Mutations in a nanobody designed against a MerR-type regulator

The target is a MerR-type transcriptional regulator from Pseudomonadota.

Target sequence: MGDHAGMKGMQRAELARKTGCNLETVRYYEKVGLLPEPPRTKSGYRSYDSTHERRLRFVLRARELGFSLDEIRELLRLVDERNRPCAEARDVAAVHLADVQAKIADLRRMERLLKDVVAQCGDGTLPECPLIETLFQERTVN

Starting nanobody, numbered sequentially rather than by an antibody scheme: QVQLQESGGGLVQAGGSLRLSCAASGNIFRIDAMGWYRQAPGKEREFVAAIDEGGKINYADSVKGRFTISRDNAKNTVYLQMNSLKPEDTAVYYCASDAFRYWGQGTQVTVSS

Structure prediction before any mutation:
């Protein structure tokens, strides 16, 4: 009792729906080779399977973590080549982690500056408000 | 969330040229691929061109040799130079970013014969 509901493939619209990804994004990832071209059914429709779904989810998760498309290509190349040491994938991720850590450090500096300024604002009035005075000052050294 | 601002559309005679630009802004860690789709009245959106952060470019077959996409990563701005325009190029051109996750409002390009 095999029926259409039990078929192993899905169309692009269903793949996009299952992964929370729009059709144009799926098409782009196919065009640039991040998602392999699917086989076609007898009637000519593209047929995506669980391998396509898993690969697309990998790409989407990597994008959520801020990996560039070039970094994702490298990670996928390493996965596809099998027997590659985990250290090669770790090295790609380590470069990205350093970039993320630099961004966090920048945001922490901004947080500290704003905390100090906000803490200095009390019951005073403009123009003697420390927040306003700090914004008018020209930075010299940090 | 990413905000996209297109400019450069307009009316042009066949054989002419236009240059579109699109600036992306917003609180996002990385905007990678940026590009263009177009939609003529009564038709589905059609891929035109894309360029990723690393500079890898893809064109639709219908525009290869006539359109050139380029990018300023520092400004998160993508440009589409459209030469040898044909009436068939008439459409609303949409900018999109983050592998077409975020979309602009579109800019009209009209090519008269």
């Amino acid at each position: 009792m095999g029926d259409h509901a039990g078929m192993k493939g899905m169309q692009r619209a269903e793949l996009a729906r299952k992964t929370g990804c729009n059709l144009e994004t799926v098409r782009y990832y196919e065009k640039v080779g991040l998602l392999p071209e699917p086989p076609r059914t007898k009637s000519g429709y593209r047929s995506y399977d669980s391998t396509h779904e898993r690969r697309l989810r990998f790409v989407l998760r990597a994008r959520e973590l801020g990996f560039s498309l070039d970094e994702i290509r490298e990670l996928l190349r390493l996965v596809d080549e099998r027997n590659r040491p985990c250290a090669e994938a770790r090295d790609v991720a380590a470069v990205h982690l350093a970039d993320v850590q630099a961004k966090i450090a920048d945001l922490r500096r901004m947080e500290r500056l704003l905390k100090d300024v906000v803490a200095q604002c009390g019951d005073g009035t403009l123009p003697e408000c420390p927040l306003i005075e700090t914004l008018f000052q020209e930075r010299t050294v940090n | 969330q990413v905000q996209l601002q297109e400019s450069g559309g307009g009316l042009v005679q066949a054989g002419g040229s236009l240059r579109l630009s699109c600036a992306a802004s917003g609180n996002i860690f990385r905007i990678d691929a940026m590009g263009w789709y177009r939609q003529a009245p009564g038709k589905e959106r059609e891929f035109v061109a894309a360029i990723d952060e690393g500079g890898k470019i893809n064109y639709a077959d219908s525009v290869k040799g006539r359109f050139t996409i380029s990018r300023d990563n520092a400004k998160n701005t993508v440009y589409l130079q459209m030469n040898s325009l044909k009436p068939e190029d008439t459409a609303v051109y949409y900018c999109a970013s983050d592998a077409f996750r975020y979309w602009g409002q579109g800019t009209q390009v009209t090519v008269s014969s």

Every structure and every effect on binding described here is computed, not measured.

1. Q: The binder's Phe29, in CDR1, rests against the target's Gly66, His96, Val100 and Lys103. Phe100, in CDR3, lies on target Glu24 and Tyr28 and hydrogen-bonds through its backbone to Asn22. Would a variant with Phe29Tyr and Phe100Pro be preferred over the starting design?

A: No, the starting design is predicted to bind far better. The variant cannot be placed reliably on the target. Proline removes an aromatic ring and constrains the backbone, while tyrosine adds a polar hydroxyl, so either could be responsible.

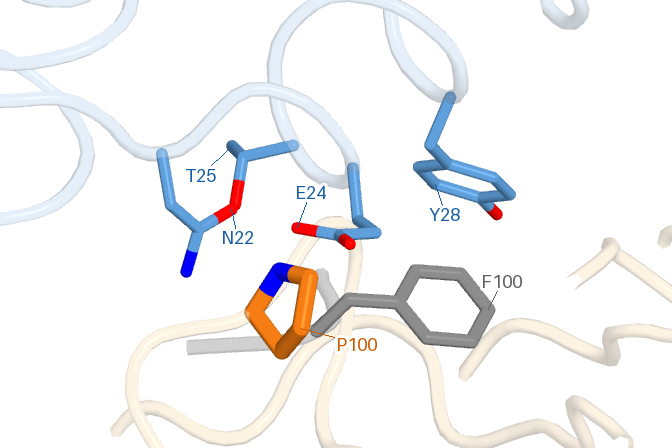
Phe100Pro is overlaid on the earlier pose near target Asn22, Glu24 and Tyr28, with the old side chain gray, the new one orange and target residues blue. In every panel, a dashed line is a polar contact in that particular model; a bond that most other predictions lack is treated as absent in the text.

2. Q: Ala99, in CDR3, sits against the target's Tyr28 and Tyr29, and its backbone hydrogen-bonds to Thr25. Is binding increased, decreased or unchanged by Ala99Thr?

A: Greatly decreased, according to the prediction, and no convincing complex emerges. The space beside the two tyrosines probably fits a methyl group but not a larger, branched, polar side chain.

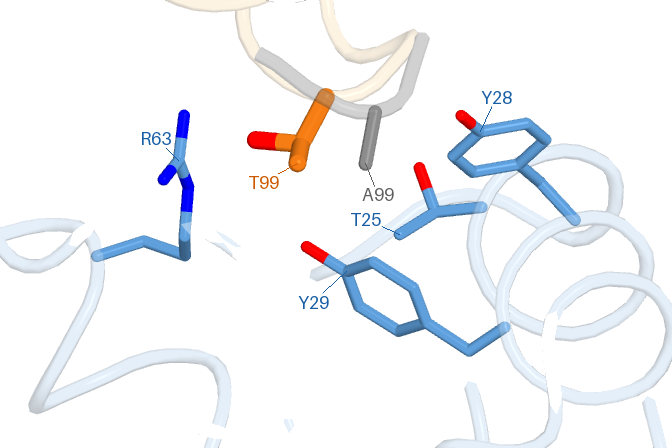
Ala99Thr is shown with target Thr25, Tyr28, Tyr29 and Arg63.

3. Q: Gly54, in CDR2, only grazes target Asp70, while Asp98, in CDR3, forms a salt bridge with target Arg63. Do Gly54Thr and Asp98Ser undermine what the starting design does well?

A: Yes, they severely undermine predicted binding and leave the binder's position uncertain. Serine cannot replace the charge that pairs with Arg63, and threonine may strain a loop that suits glycine. The two effects cannot be separated here.

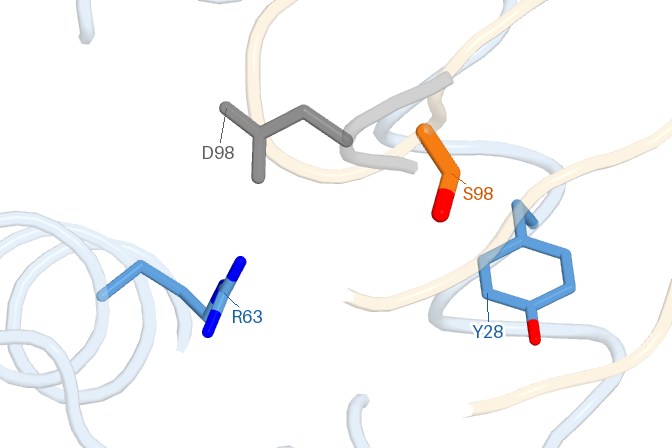
Asp98Ser is superimposed on the earlier pose beside target Tyr28 and Arg63.

4. Q: In CDR2, Asp52 forms a salt bridge with target Arg73 but lies near the similarly charged Asp70, and the binder's Asn58 touches target Lys31. Do Asp52Glu and Asn58Val render the binder less effective?

A: No, it is predicted to be more effective, and this variant becomes the best design so far. Glu52 keeps the salt bridge and remains near Asp70, but now also hydrogen-bonds to target Tyr28 and packs against Tyr28 and Leu69. Val58 still touches Lys31, and the binder's Lys56 gains contact with target Val32. Glutamate's extra methylene plausibly supplies useful reach, while valine may suit the hydrocarbon part of Lys31, though neither mutation can be credited alone.

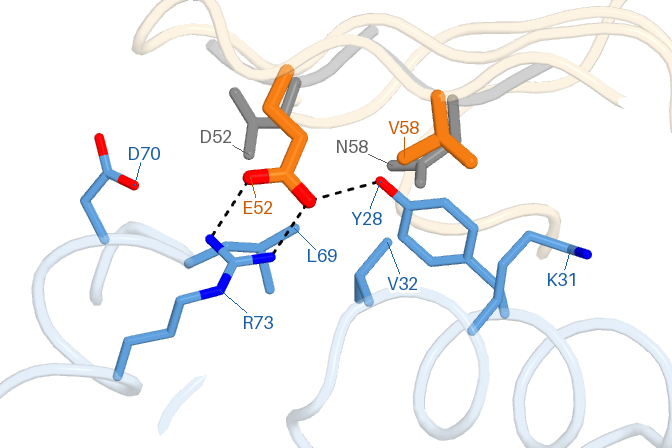
Asp52Glu and Asn58Val appear with target Tyr28, Lys31, Val32, Leu69, Asp70 and Arg73.

5. Q: Ile31, in CDR1, hydrogen-bonds through its backbone to target Arg63. Does the Ile31Val variant hold on to the target more tightly?

A: Seemingly yes: modelled binding improves, and Val31 joins Glu52 and Val58 in the best design so far. The bond to Arg63 remains, and the backbone of the binder's Arg101 gains one to target Asn22. The smaller side chain may let the loops settle differently, but its own contacts do not explain the gain.

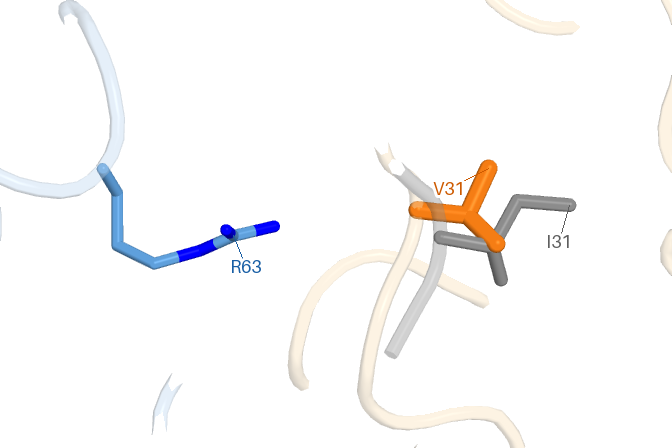
Ile31Val is shown beside target Arg63.

6. Q: Asp32, in CDR1, lies against target Leu69 and hydrogen-bonds to its backbone. The binder's Glu52 engages target Tyr28, Leu69 and Arg73. How do Asp32Asn and Glu52Gly look for binding?

A: Poor; predicted binding deteriorates sharply, with no dependable arrangement of the two proteins. Glycine has no side chain to make the contacts of Glu52, and asparagine removes a second negative charge. Either loss may matter.

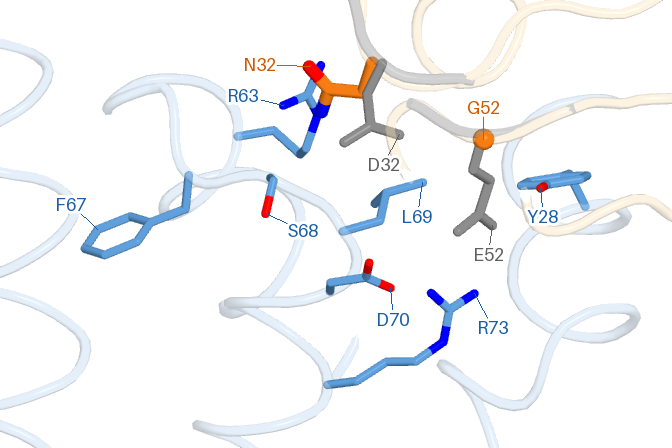
Glu52Gly and Asp32Asn are overlaid on the earlier pose among target Tyr28, Arg63, Leu69, Asp70 and Arg73.

7. Q: Arg101, in CDR3, makes a backbone hydrogen bond to target Asn22. Would the Arg101Asp variant be preferred over the best design so far?

A: No, the best design so far is expected to bind far better. Asp101 hardly reaches Asn22, and in another loop the binder's Phe29 loses contact with target His96, Val100 and Lys103. A short, negatively charged side chain here may shift how the whole binder sits.

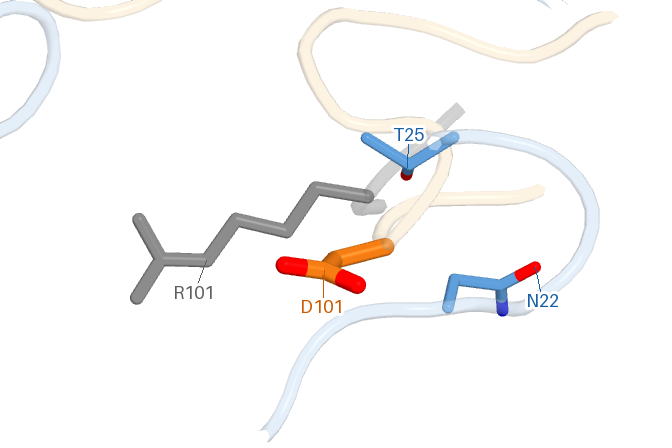
Arg101Asp appears next to target Asn22 and Thr25.

8. Q: The binder's Glu52 pairs with target Arg73, hydrogen-bonds to Tyr28 and rests against Tyr28 and Leu69. Does Glu52Leu leave binding increased, decreased or unchanged?

A: Decreased, by a large predicted margin, and the variant finds no well-defined position. Leucine offers similar bulk but neither the salt bridge nor the hydrogen bond, which suggests that packing alone is insufficient here.

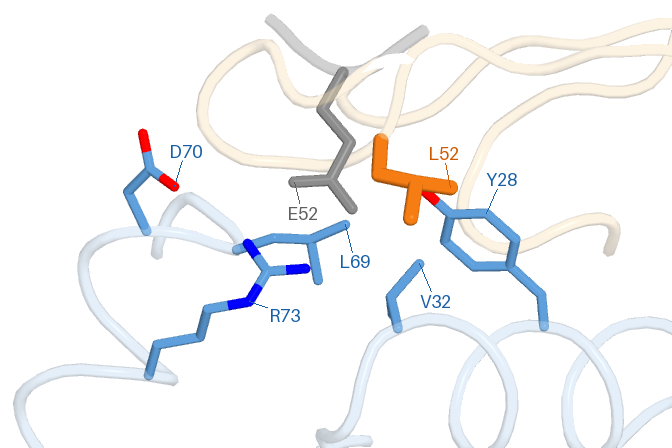
Glu52Leu is laid over the earlier pose with target Tyr28, Leu69, Asp70 and Arg73.

9. Q: The binder's Arg101 meets target Asn22 through its backbone. Does Arg101Met undermine the best design so far?

A: No, its predicted binding keeps pace, though without a gain it is not carried forward. Met101 lies against target Cys21 and Thr25 in place of the bond to Asn22. Positive charge thus seems dispensable here, and the earlier drop more likely comes from adding aspartate than from removing arginine.

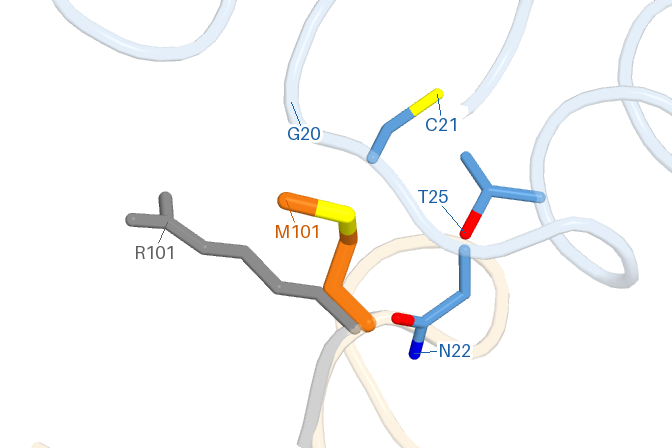
Arg101Met is shown with target Gly20, Cys21, Asn22 and Thr25.

10. Q: The carboxylate of the binder's Glu52 interacts with both Tyr28 and Arg73 of the target. Does Glu52Asn make the binder less effective?

A: Yes, it is computed to be less effective. Asn52 hydrogen-bonds to target Asp70 but gives up the contacts with Tyr28, Leu69 and Arg73. The binder's Asp32 gains a salt bridge to target Arg63, while its Arg30 and Val31 lose their backbone bonds to that residue. Having a polar contact may be why asparagine costs less than leucine, but it apparently cannot replace glutamate's charge and reach.

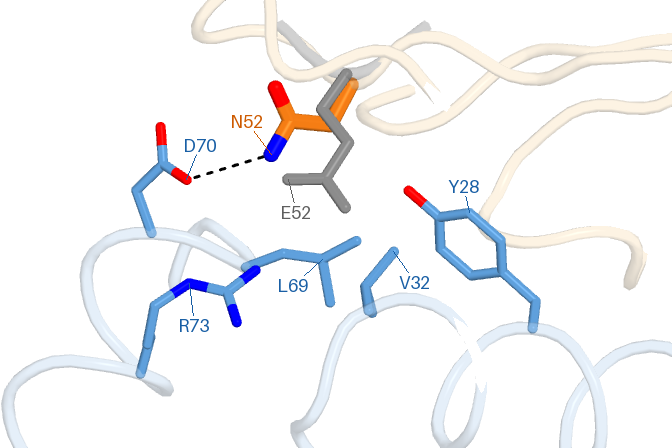
Glu52Asn appears among target Tyr28, Leu69, Asp70 and Arg73.

11. Q: Arg30, in CDR1, forms a salt bridge with target Asp99, touches Ser68, and hydrogen-bonds to the backbone of Gly66 and, through its own backbone, to Arg63. The binder's Val58 rests on target Lys31. Does a variant with Arg30Phe and Val58Leu hold on more tightly?

A: Seemingly not; its modelled grip stays similar, and neither mutation is kept. Phe30 trades the arginine's contacts for packing against target Glu64, and Leu58 reaches target Val32 as well as Lys31. The binder's Ile28 now meets target Lys103, and backbone bonds to Arg63 come from the binder's Phe29 and Asp32 instead of positions 30 and 31. These gains may offset the losses.

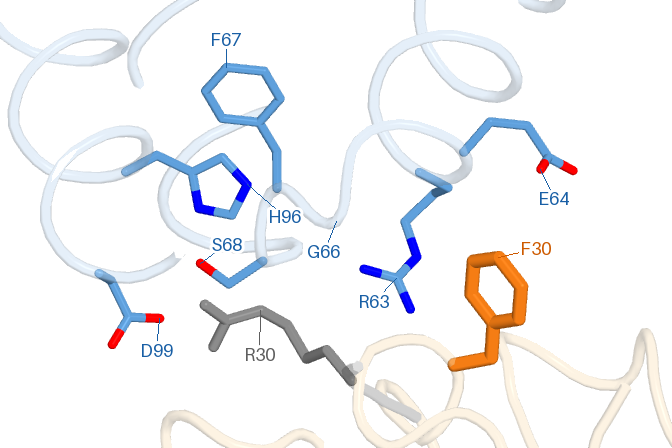
Arg30Phe is shown with target Arg63, Glu64, Gly66, Ser68 and Asp99.

12. Q: Among their other contacts, the binder's Arg30 and Glu52 form salt bridges with target Asp99 and Arg73, respectively. How do Arg30Gln and Glu52Gly look for binding?

A: Poor; computed binding falls steeply, and no trustworthy complex is obtained. Glu52Gly is the likelier cause, since both single replacements of Glu52 hurt, but a contribution from Arg30Gln cannot be excluded.

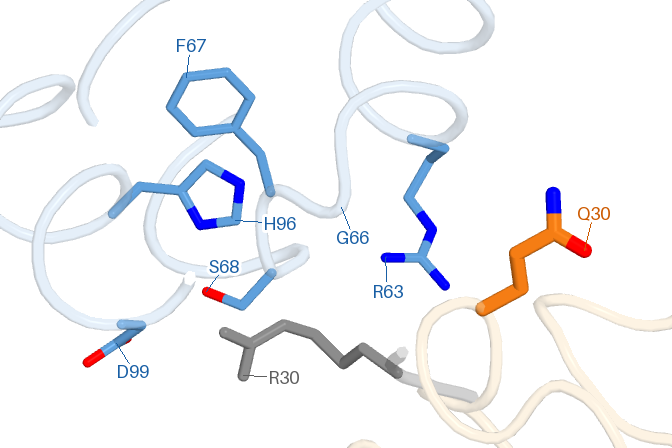
Arg30Gln is superimposed on the earlier pose near target Arg63, Gly66, Ser68 and Asp99.

13. Q: Ala33, in CDR1, sits against target Tyr28. Would the Ala33Gly variant be preferred for engaging the target?

A: No, the best design so far is predicted to bind much better. Gly33 only brushes target Tyr28 and Leu69. The binder's Glu52 loses its hydrogen bond to Tyr28, and its Arg30 and Val31 lose theirs to target Arg63. A new bond from framework Tyr37 to target Glu24 does not compensate. The alanine methyl probably both fills space and steadies the neighbouring loop.

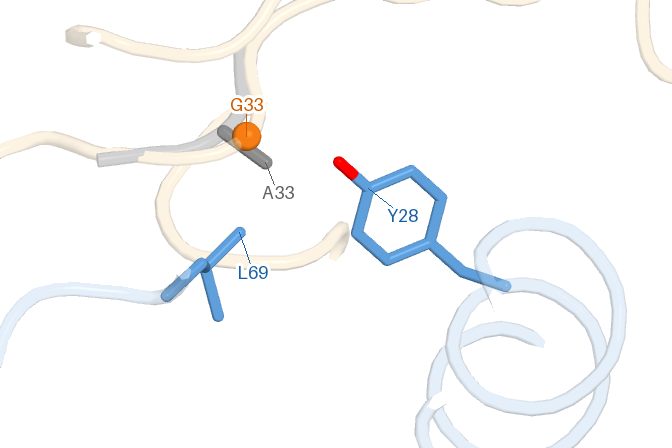
Ala33Gly appears beside target Tyr28 and Leu69.

14. Q: The binder's Arg101 contributes a backbone hydrogen bond to target Asn22. Is binding increased, decreased or unchanged with Arg101Gln?

A: Essentially unchanged in the prediction, so arginine stays. Gln101 keeps that bond, adds one to the backbone of Asn22 and touches target Cys21 and Thr25. In CDR1, Phe29 leaves target His96 and takes over Arg30's backbone bond to target Arg63, while Arg30 swaps contact with target Ser68 for Glu64. Extra contacts at the mutated position need not improve the whole interface.

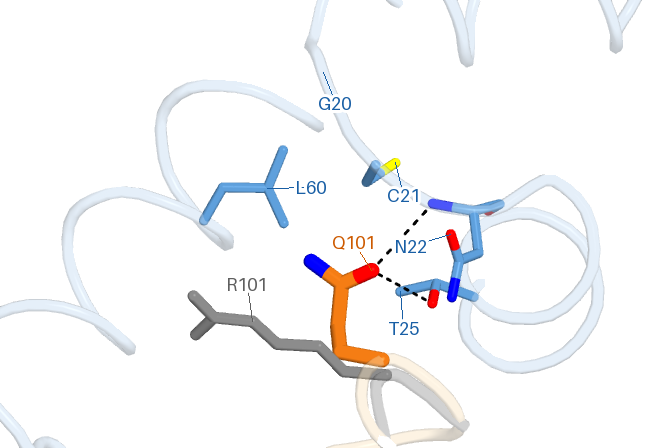
Arg101Gln is shown with target Cys21, Asn22, Thr25 and Leu60.

15. Q: Gly54, in CDR2, makes only slight contact with target Asp70. Does Gly54Lys undermine what the best design so far does well?

A: Yes, it badly undermines predicted binding. Lys54 lies against Asp70 without forming a salt bridge. The binder's Asp32 gains one with target Arg63, but backbone bonds are lost from its Arg30 to Arg63 and from its Phe100 and Arg101 to target Asn22. Glycine's small size or backbone freedom may matter more than placing an opposite charge near Asp70, which would also fit the variant containing Gly54Thr.

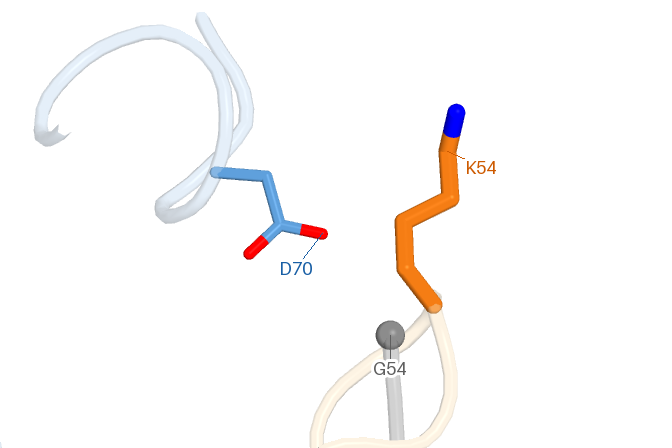
Gly54Lys appears next to target Asp70.

16. Q: Asp32, in CDR1, touches target Leu69 and hydrogen-bonds to its backbone. Does Asp32Gln render the binder less effective?

A: Yes, far less effective by prediction, with no reliable placement on the target. A short carboxylate probably suits this backbone contact better than a longer, neutral amide. The variant containing Asp32Asn is consistent with that, although it also lacks Glu52.

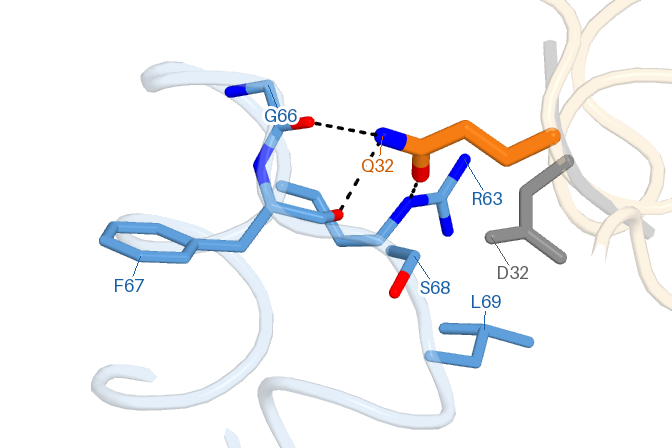
Asp32Gln is shown with target Arg63, Gly66, Phe67, Ser68 and Leu69.

The best design overall comes from trial 5 and carries Ile31Val, Asp52Glu and Asn58Val. It is predicted to bind far better than the starting design, with moderate confidence in the modelled interface.

Final sequence: QVQLQESGGGLVQAGGSLRLSCAASGNIFRVDAMGWYRQAPGKEREFVAAIEEGGKIVYADSVKGRFTISRDNAKNTVYLQMNSLKPEDTAVYYCASDAFRYWGQGTQVTVSS

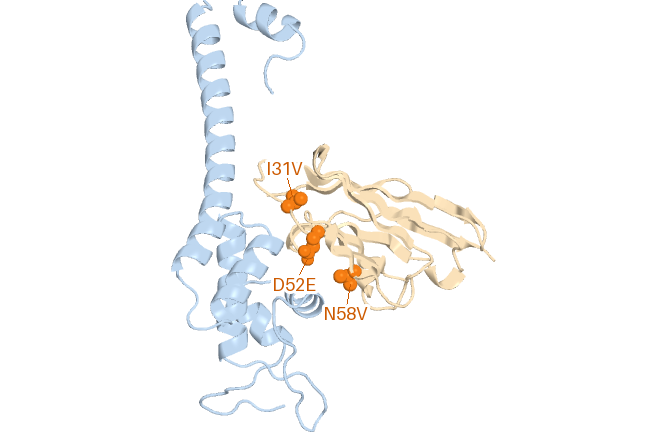
The whole final complex is shown with the target pale blue, the binder pale orange and the side chains that differ from the start as orange spheres.

The predictions favor a binder that surrounds target Tyr28 with Ala33, Ala50, Glu52, Ala99 and Phe100. The fit appears close, since neither shrinking Ala33 to glycine nor enlarging Ala99 to threonine is tolerated. They also favor two acidic binder residues: glutamate at 52, reaching target Tyr28 and Arg73, and aspartate at 32, meeting the backbone of target Leu69. Valine is preferred to isoleucine at binder position 31, and glycine is best retained at 54.

Other preferences rest on paired mutations and are less certain. These are phenylalanine at binder positions 29 and 100, aspartate at 98 opposite target Arg63, and valine or leucine at 58 against target Lys31. Binder position 101 is more permissive, accepting arginine, methionine or glutamine, and position 30 accepts phenylalanine, at least alongside Leu58. The predictions argue against aspartate at 101, neutral replacements at 32 or 52, a bulky residue at 54, and resizing the alanines at 33 and 99.